# Reshaping a nanobody against a Saccharothrix histidine kinase-like protein

The surface this nanobody covers is a stretch of beta strands and adjoining loops, where exposed tryptophans lie among charged side chains. It belongs to a histidine kinase-like protein from Saccharothrix, and the sequence shown may be a single domain. All structures here are computed, and every outcome comes from comparing modelled interfaces, with nothing measured.

Target: MYSERHPRDPARGHDTVVLVMEDHDCPPGPEVASWLRNRVDGRSDRDALRVGVVVGELLDNAWRHGGPPYVLELTTDAWTGTVTVRVRDHTPRHAARWRLGAGLLIVDGLVEQWGVVSAAANTTVWAKVRFDD

Starting nanobody: QVQLVESGGGLVQAGGSLRLSCAASGFTGSVWRMEWYRQAPGKEREGVALIYSEGHGTRYADSVKGRFTISRDNAKNTVYLQMNSLKPEDTAVYYCNVEGYNPTEEPENYWGQGTQVTVSA

Modelled complex:
């Protein structure tokens, strides 16, 4: 399953790309890594690694605790020097609140801000990485 | 009920100075990033300056570096743009943009209505 790229806010110069994973077959892996490589090309090795770790931790969390479709969204803002990673899962159940796990502790140490948006049919975890440049 | 109140625009001679203000209110979370953009007639809106919470990071467009200074008062959720050594090419409508943060919501961006700055030769 594949989705088209859609800019979020032309007035700000945002660029948003989306990857949709329709099935709960295997944990997200090589396909996501390949997709991500094409989206962080041109960043320093350190910044690209930080984004990769954040994406990996958020997807692993969504895969272990939620259901498909899983939606990974990257919004890059060149003016602010940031990328926002969003991972949405579709689960009929929700814990009353998110519990900070080992993966989210790693994310917390790498990002400026992160949060969880819970809706009736889905949960989105977002994290904002500010590049060091 | 988020409100952004901009002030400080006007007509000024080249070489002069102006100070813009934008007060943000009505947020239920915190204000993370405050920004100034501008749009000259017939041009695309462009970023001018930004400042993060606690004043730790700023960024400026190349065309204004050394002449403009952004600052913020976190207690008042107010951002300022001190514009010195103004040039006719700085003539534009200046817009305040604010990004709020709440860990249980998506980040949101809010725009002011804009304030006109006109720099005469």
């Amino acid at each position: 399953m594949y989705s088209e790229r859609h800019p979020r806010d032309p007035a700000r110069g945002h660029d948003t790309v989306v990857l949709v994973m329709e099935d709960h077959d295997c944990p997200p892996g090589p396909e996501v890594a390949s997709w991500l490589r094409n989206r962080v090309d041109g960043r320093s090795d350190r910044d690209a690694l930080r984004v990769g770790v954040v994406v990996g931790e958020l997807l692993d969390n969504a895969w272990r605790h939620g259901g498909p479709p899983y939606v990974l969204e990257l919004t890059t803002d060149a003016w602010t020097g940031t990328v926002t990673v969003r991972v949405r899962d579709h689960t009929p159940r929700h814990a009353a609140r998110w519990r900070l796990g080992a993966g989210l502790l790693i994310v917390d140490g790498l990002v400026e801000q992160w949060g969880v948006v819970s809706a009736a049919a889905n949960t989105t975890v977002w994290a904002k990485v500010r590049f060091d440049d | 009920q988020v409100q952004l109140v901009e002030s400080g625009g006007g007509l000024v001679q080249a070489g002069g100075s102006l100070r813009l203000s934008c007060a943000a209110s009505g947020f239920t979370g915190s204000v993370w990033r405050m920004e100034w953009y501008r749009q000259a007639p017939g041009k695309e809106r462009e970023g001018v300056a930004l400042i993060y919470s606690e004043g730790h990071g700023t960024r400026y467009a190349d065309s204004v570096k050394g002449r403009f200074t952004i600052s913020r008062d976190n207690a008042k959720n107010t951002v300022y743009l001190q514009m010195n050594s103004l040039k006719p090419e700085d003539t534009a409508v200046y817009y305040c943009n604010v990004e709020g943060y709440n860990p249980t919501e998506e980040p949101e961006n809010y725009w002011g209505q804009g304030t006109q700055v006109t720099v005469s030769a």

Numbering runs sequentially along each chain, without an antibody scheme. Each round changes the incumbent, the best design so far, and is judged against it.

## Round 1: tyrosine 52 to arginine

With arginine at this CDR2 position, the nanobody is predicted to bind better. Tyr52 hydrogen-bonds to the backbone of target Thr80 and rests against Arg130. Arginine keeps both contacts and adds a salt bridge to Glu112, which probably outweighs the repulsion from Arg130. Binder Arg59 also gains a hydrogen bond to the target's Ala78 backbone. This design becomes the incumbent.

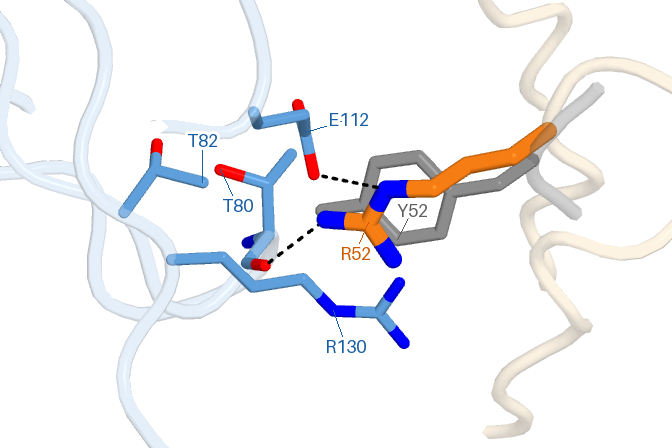
Tyrosine 52 (gray) to arginine (orange), with target Thr80, Glu112 and Arg130 in blue. Here and below, any dashes link polar atoms that lie close in one sampled model; a bond that most other predictions lack is treated as absent in the text.

## Round 2: valine 48 to threonine, leucine 50 to glutamate, asparagine 97 to tyrosine, glutamate 106 to lysine

Predicted binding is far weaker, and no reliable pose emerges. In the incumbent, CDR2's Leu50 lies against target Trp79 and Thr80, and CDR3's Glu106 pairs with Arg86. Framework Val48 and CDR3's Asn97 only graze the target. Burying a charge beside Trp79 or facing Arg86 with lysine could each be costly.

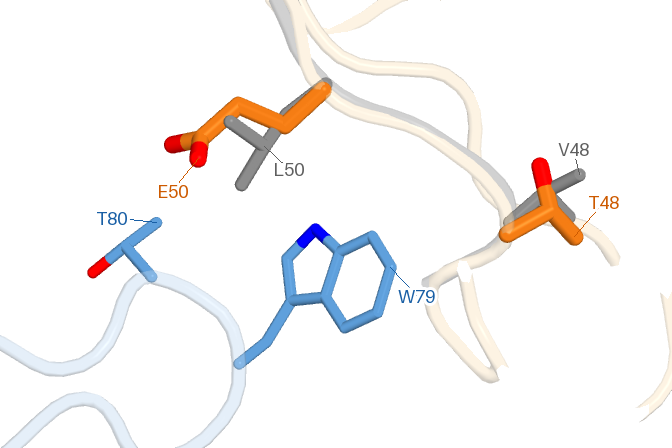
Leucine 50 to glutamate and valine 48 to threonine, laid onto the incumbent's pose by target Trp79 and Thr80.

## Round 3: leucine 50 to methionine, arginine 52 to glutamate, asparagine 102 to aspartate, glutamate 106 to glutamine

This set is predicted to impair binding severely, leaving the pose uncertain. Glu52 would confront target Glu112 with a like charge, and neutral Gln106 cannot form the salt bridge to Arg86. The effects of Met50 and of Asp102, at CDR3's marginal contact with target Trp126, cannot be separated from these.

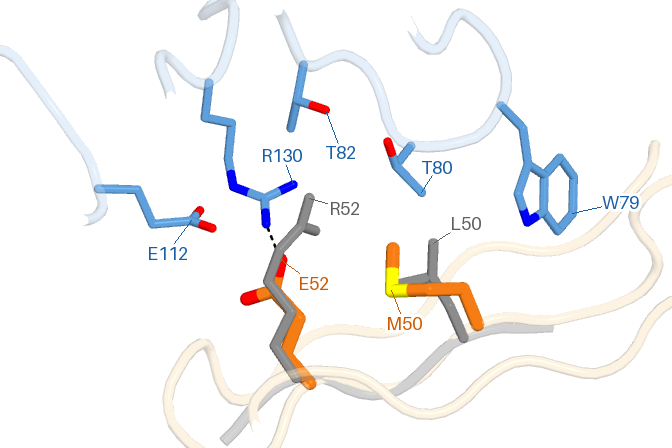
Arginine 52 to glutamate and leucine 50 to methionine, with target Trp79, Thr80, Glu112 and Arg130.

## Round 4: tyrosine 101 to aspartate

Predicted affinity is lower after this CDR3 change. Tyr101 lies against target Gln113 and Trp126 and hydrogen-bonds to the Trp114 backbone. Aspartate manages only a hydrogen bond to Gln113, and binder Trp32 loses its bond to target Glu112. A short, charged side chain seems a poor substitute for the ring.

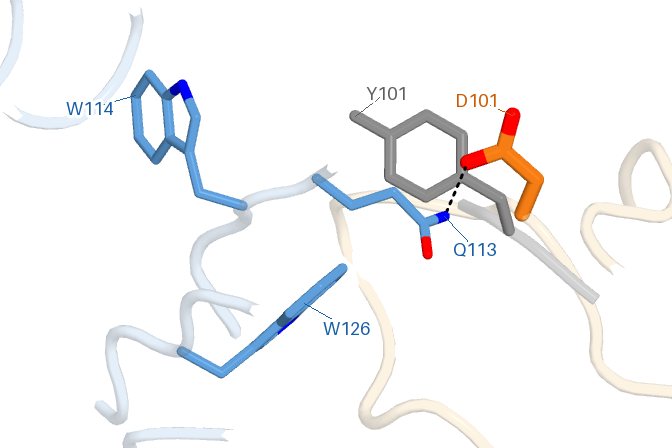
Tyrosine 101 to aspartate, with target Gln113, Trp114 and Trp126.

## Round 5: valine 48 to isoleucine, arginine 52 to tyrosine, tyrosine 101 to histidine, asparagine 109 to tyrosine

The variant is predicted to bind much worse and cannot be placed with confidence. Restoring Tyr52 gives up the salt bridge to target Glu112, and His101 shortens the reach toward Trp114. CDR3's Asn109, which hydrogen-bonds to target Arg12, is replaced too, along with the peripheral Val48, so no single cause can be assigned.

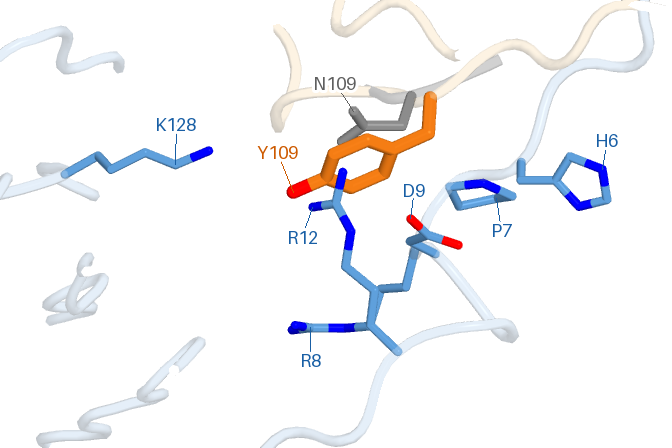
Asparagine 109 to tyrosine, near target Pro7, Arg12 and Lys128.

## Round 6: arginine 52 to asparagine

This change alone makes predicted binding far weaker, with no dependable pose. Asparagine is uncharged and probably too short to span target Thr80, Glu112 and Arg130 as arginine does.

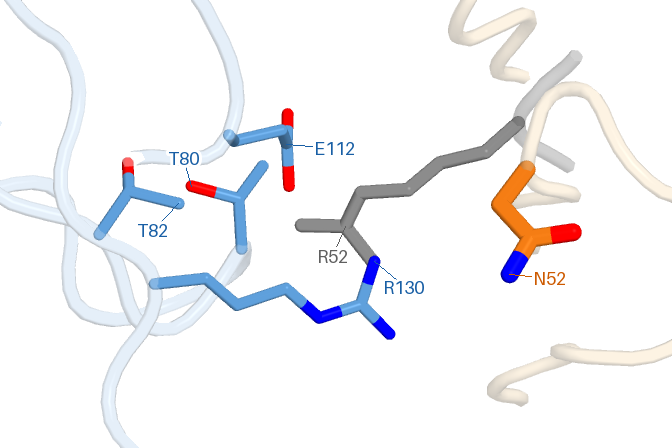
Arginine 52 to asparagine, with target Thr80, Glu112 and Arg130.

## Round 7: serine 30 to threonine

Predicted affinity is essentially unchanged. Neither residue at this CDR1 position makes lasting contact with the target. Elsewhere, binder Glu106 settles against target Arg86, while Asn109 loses its hydrogen bond to Arg12. The incumbent keeps serine.

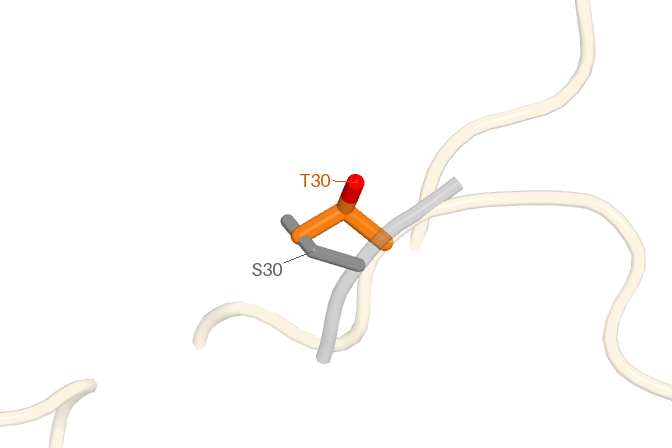
Serine 30 to threonine, with no target residue close enough to draw.

## Round 8: glycine 100 to threonine

This CDR3 change is predicted to improve binding. Neither residue touches the target steadily, though binder Glu106 now meets target Val117 and framework Tyr37 loses a hydrogen bond to Arg12. Threonine may restrain a loop that glycine leaves flexible, but the contacts do not settle the reason. Thr100 is carried forward.

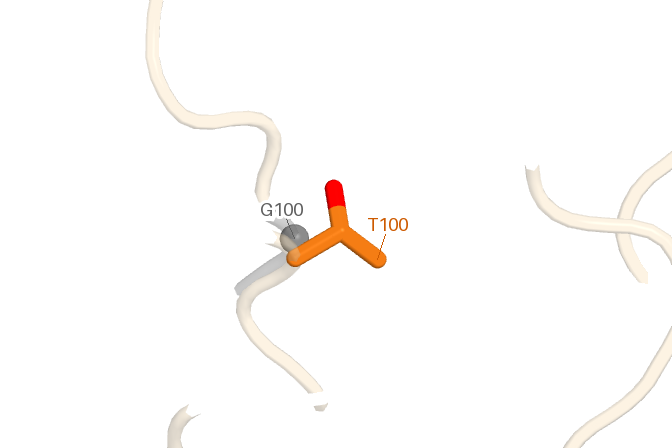
Glycine 100 to threonine, with no target residue close enough to draw.

## Round 9: glutamate 108 to tyrosine

The variant is predicted to bind about as well as the incumbent. This CDR3 position stays free of the target with either side chain, and binder Glu106 loses its contact with Val117 at no evident cost. The change is not kept.

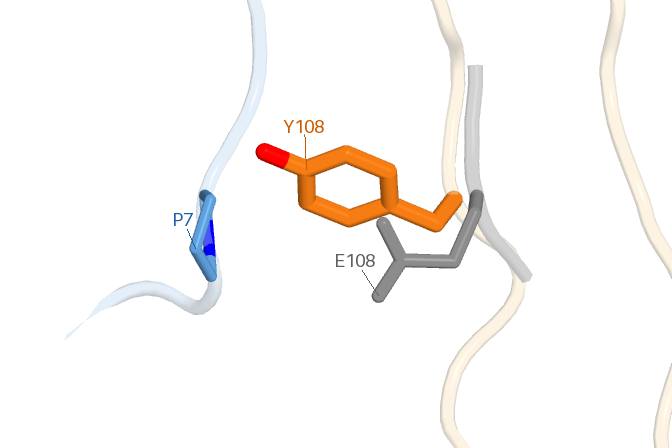
Glutamate 108 to tyrosine, near target Pro7.

## Round 10: arginine 52 to asparagine, tyrosine 101 to phenylalanine, proline 103 to lysine, glutamate 105 to isoleucine

Predicted affinity is much lower. Asn52 disengages, and although binder Arg33 takes up a salt bridge to target Glu112, Trp32 and His56 lose their hydrogen bonds to Glu112 and Arg130. In CDR3, Phe101 keeps the ring contacts but loses the bond to the target's Trp114 backbone, which Lys103 now reaches. Positions 103 and 105 retain their backbone bonds to target Val116 and Trp126. Given round 6, Asn52 could explain the loss by itself.

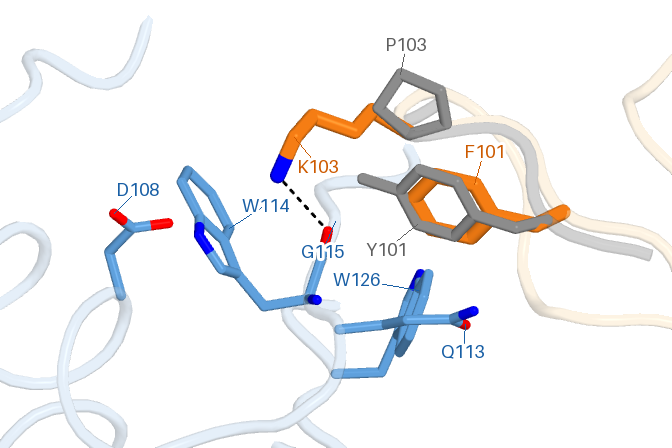
Tyrosine 101 to phenylalanine and proline 103 to lysine, with target Gln113, Trp114 and Trp126.

## Round 11: leucine 50 to valine

With valine, the nanobody is predicted to bind worse. The shorter side chain still meets target Trp79 but no longer reaches Thr80, probably leaving a gap. Binder Glu35 and Asn97 gain polar contacts with target Arg12, which apparently do not compensate.

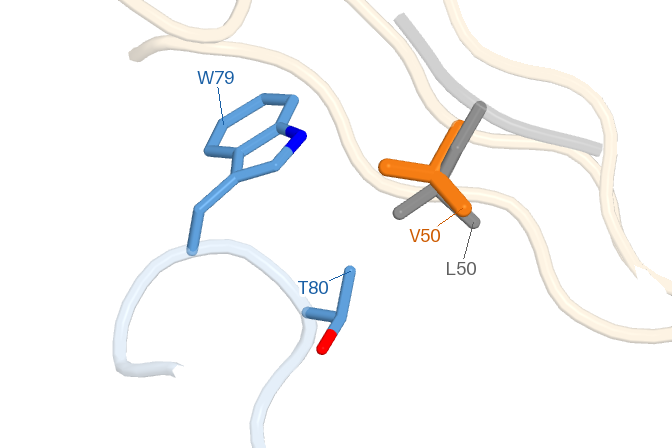
Leucine 50 to valine, with target Trp79 and Thr80.

## Round 12: arginine 52 to leucine

Leucine is predicted to impair binding. It only brushes target Glu112 and Arg130, forming neither the salt bridge nor the hydrogen bond to Thr80, and binder His56 loses its backbone bond to Arg130. The setback is smaller than with asparagine, perhaps because nonpolar bulk partly fills the site.

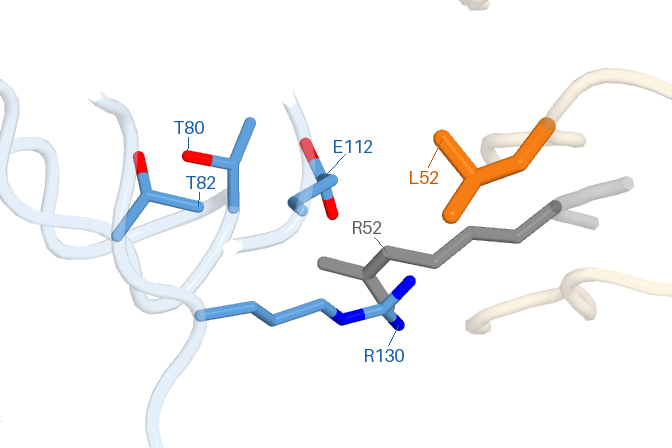
Arginine 52 to leucine, with target Thr80, Glu112 and Arg130.

## Round 13: serine 53 to arginine, asparagine 97 to serine, asparagine 102 to arginine, proline 103 to phenylalanine

Predicted binding is stronger. Phe103 preserves proline's backbone hydrogen bond with target Val116 and spreads its ring over Trp114, Gly115 and Val116. Arg53 in CDR2 makes no steady contact, Ser97 gives up a faint one with target Arg12, and Arg102 still just skims Trp126. Binder Glu106 leaves Val117. The added aromatic surface is a plausible source of the gain, but it is not tested alone. All four changes enter the incumbent.

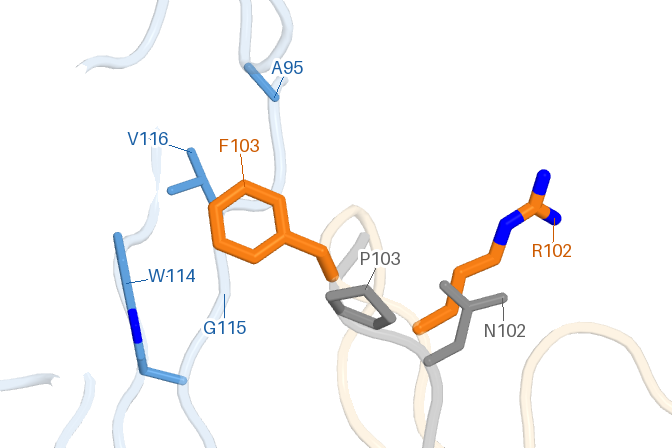
Proline 103 to phenylalanine and asparagine 102 to arginine, with target Trp114, Gly115 and Val116.

## Round 14: valine 48 to tyrosine, glutamate 99 to glycine, tyrosine 101 to phenylalanine, proline 107 to arginine

The combination is predicted to bind far worse, and its pose is unresolved. In CDR3, it removes Glu99's salt bridge to target Lys128, Tyr101's hydroxyl and the proline that rests on Trp126. It also puts a bulky ring into the framework at position 48. Any of these could contribute.

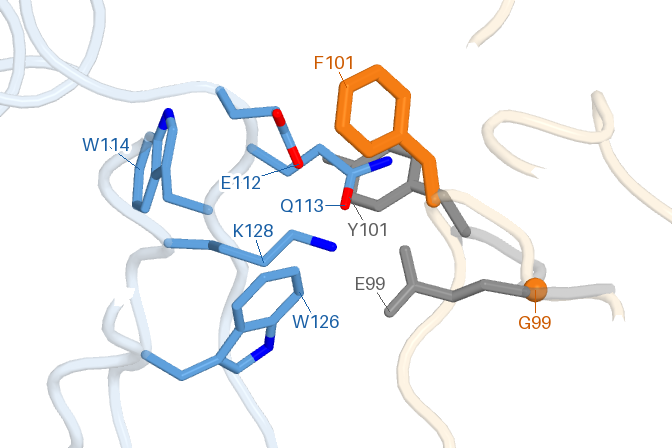
Tyrosine 101 to phenylalanine and glutamate 99 to glycine, laid onto the incumbent's pose by target Trp114, Trp126 and Lys128.

## Round 15: arginine 52 to serine

Predicted affinity is far lower with serine, which makes no lasting target contact. Binder Trp32 and His56 again lose their hydrogen bonds, suggesting that arginine also steadies its neighbours. A new contact between binder Glu106 and target Trp126 does not rescue the design.

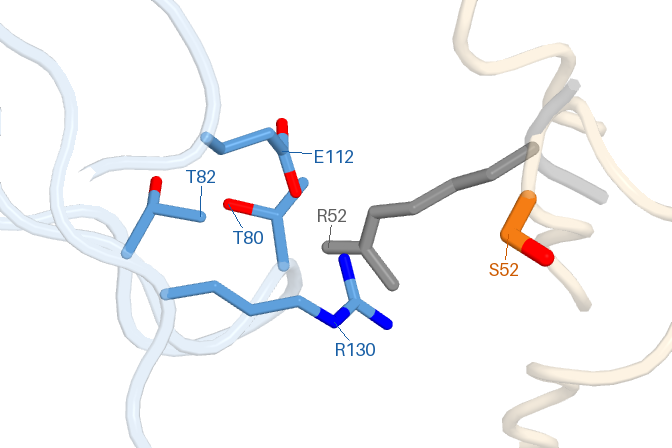
Arginine 52 to serine, with target Thr80, Glu112 and Arg130.

## Round 16: leucine 50 to phenylalanine, tyrosine 101 to histidine, phenylalanine 103 to methionine, tyrosine 110 to arginine

Together these changes are predicted to impair binding greatly. His101 stays against target Gln113 and Trp126 but loses the hydrogen bond to Trp114, while Met103 keeps only the backbone bond with Val116. Phe50 retains leucine's partners, and position 110 in CDR3 remains off the interface. The thinner coverage around target Trp114 is a likely cause, though unproven.

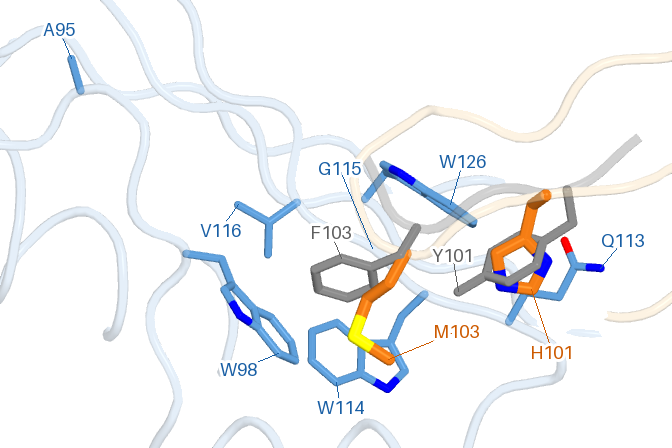
Phenylalanine 103 to methionine and tyrosine 101 to histidine, with target Gln113, Trp114, Val116 and Trp126.

## The resulting design

The best design is that of round 13, carrying Arg52, Arg53, Ser97, Thr100, Arg102 and Phe103. It is predicted to bind far better than the starting nanobody, with a confidently modelled interface.

Final nanobody: QVQLVESGGGLVQAGGSLRLSCAASGFTGSVWRMEWYRQAPGKEREGVALIRREGHGTRYADSVKGRFTISRDNAKNTVYLQMNSLKPEDTAVYYCSVETYRFTEEPENYWGQGTQVTVSA

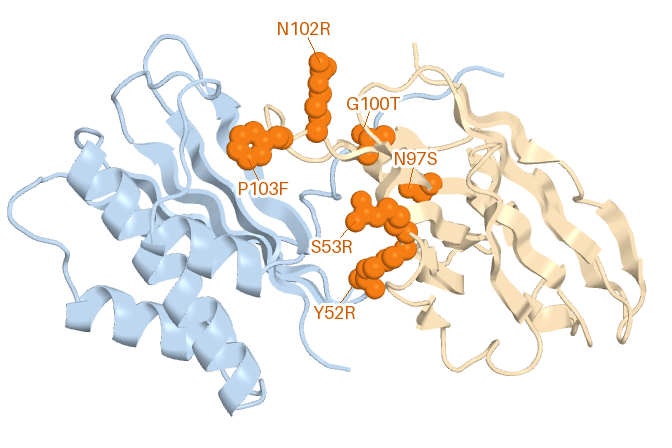
The whole final complex, with the target pale blue, the binder pale orange and the changed side chains as orange spheres.

## What this target wants

The predictions most clearly favor a long, positive side chain at binder position 52, where arginine links target Thr80, Glu112 and Arg130. Beside it, they prefer leucine to valine at 50, covering both Trp79 and Thr80 of the target.

In CDR3, they favor tyrosine at 101, whose ring meets target Gln113 and Trp126 while it hydrogen-bonds to Trp114, and threonine over glycine at 100. Phenylalanine at 103 and acidic residues at 99 and 106, facing target Lys128 and Arg86, also look suitable, although that evidence comes from combined changes.

The changes to avoid are short polar or aliphatic residues at 52, a smaller side chain at 50 and aspartate at 101. The substitutions tried at 30 and 108, which lack steady contact, make little difference to predicted binding.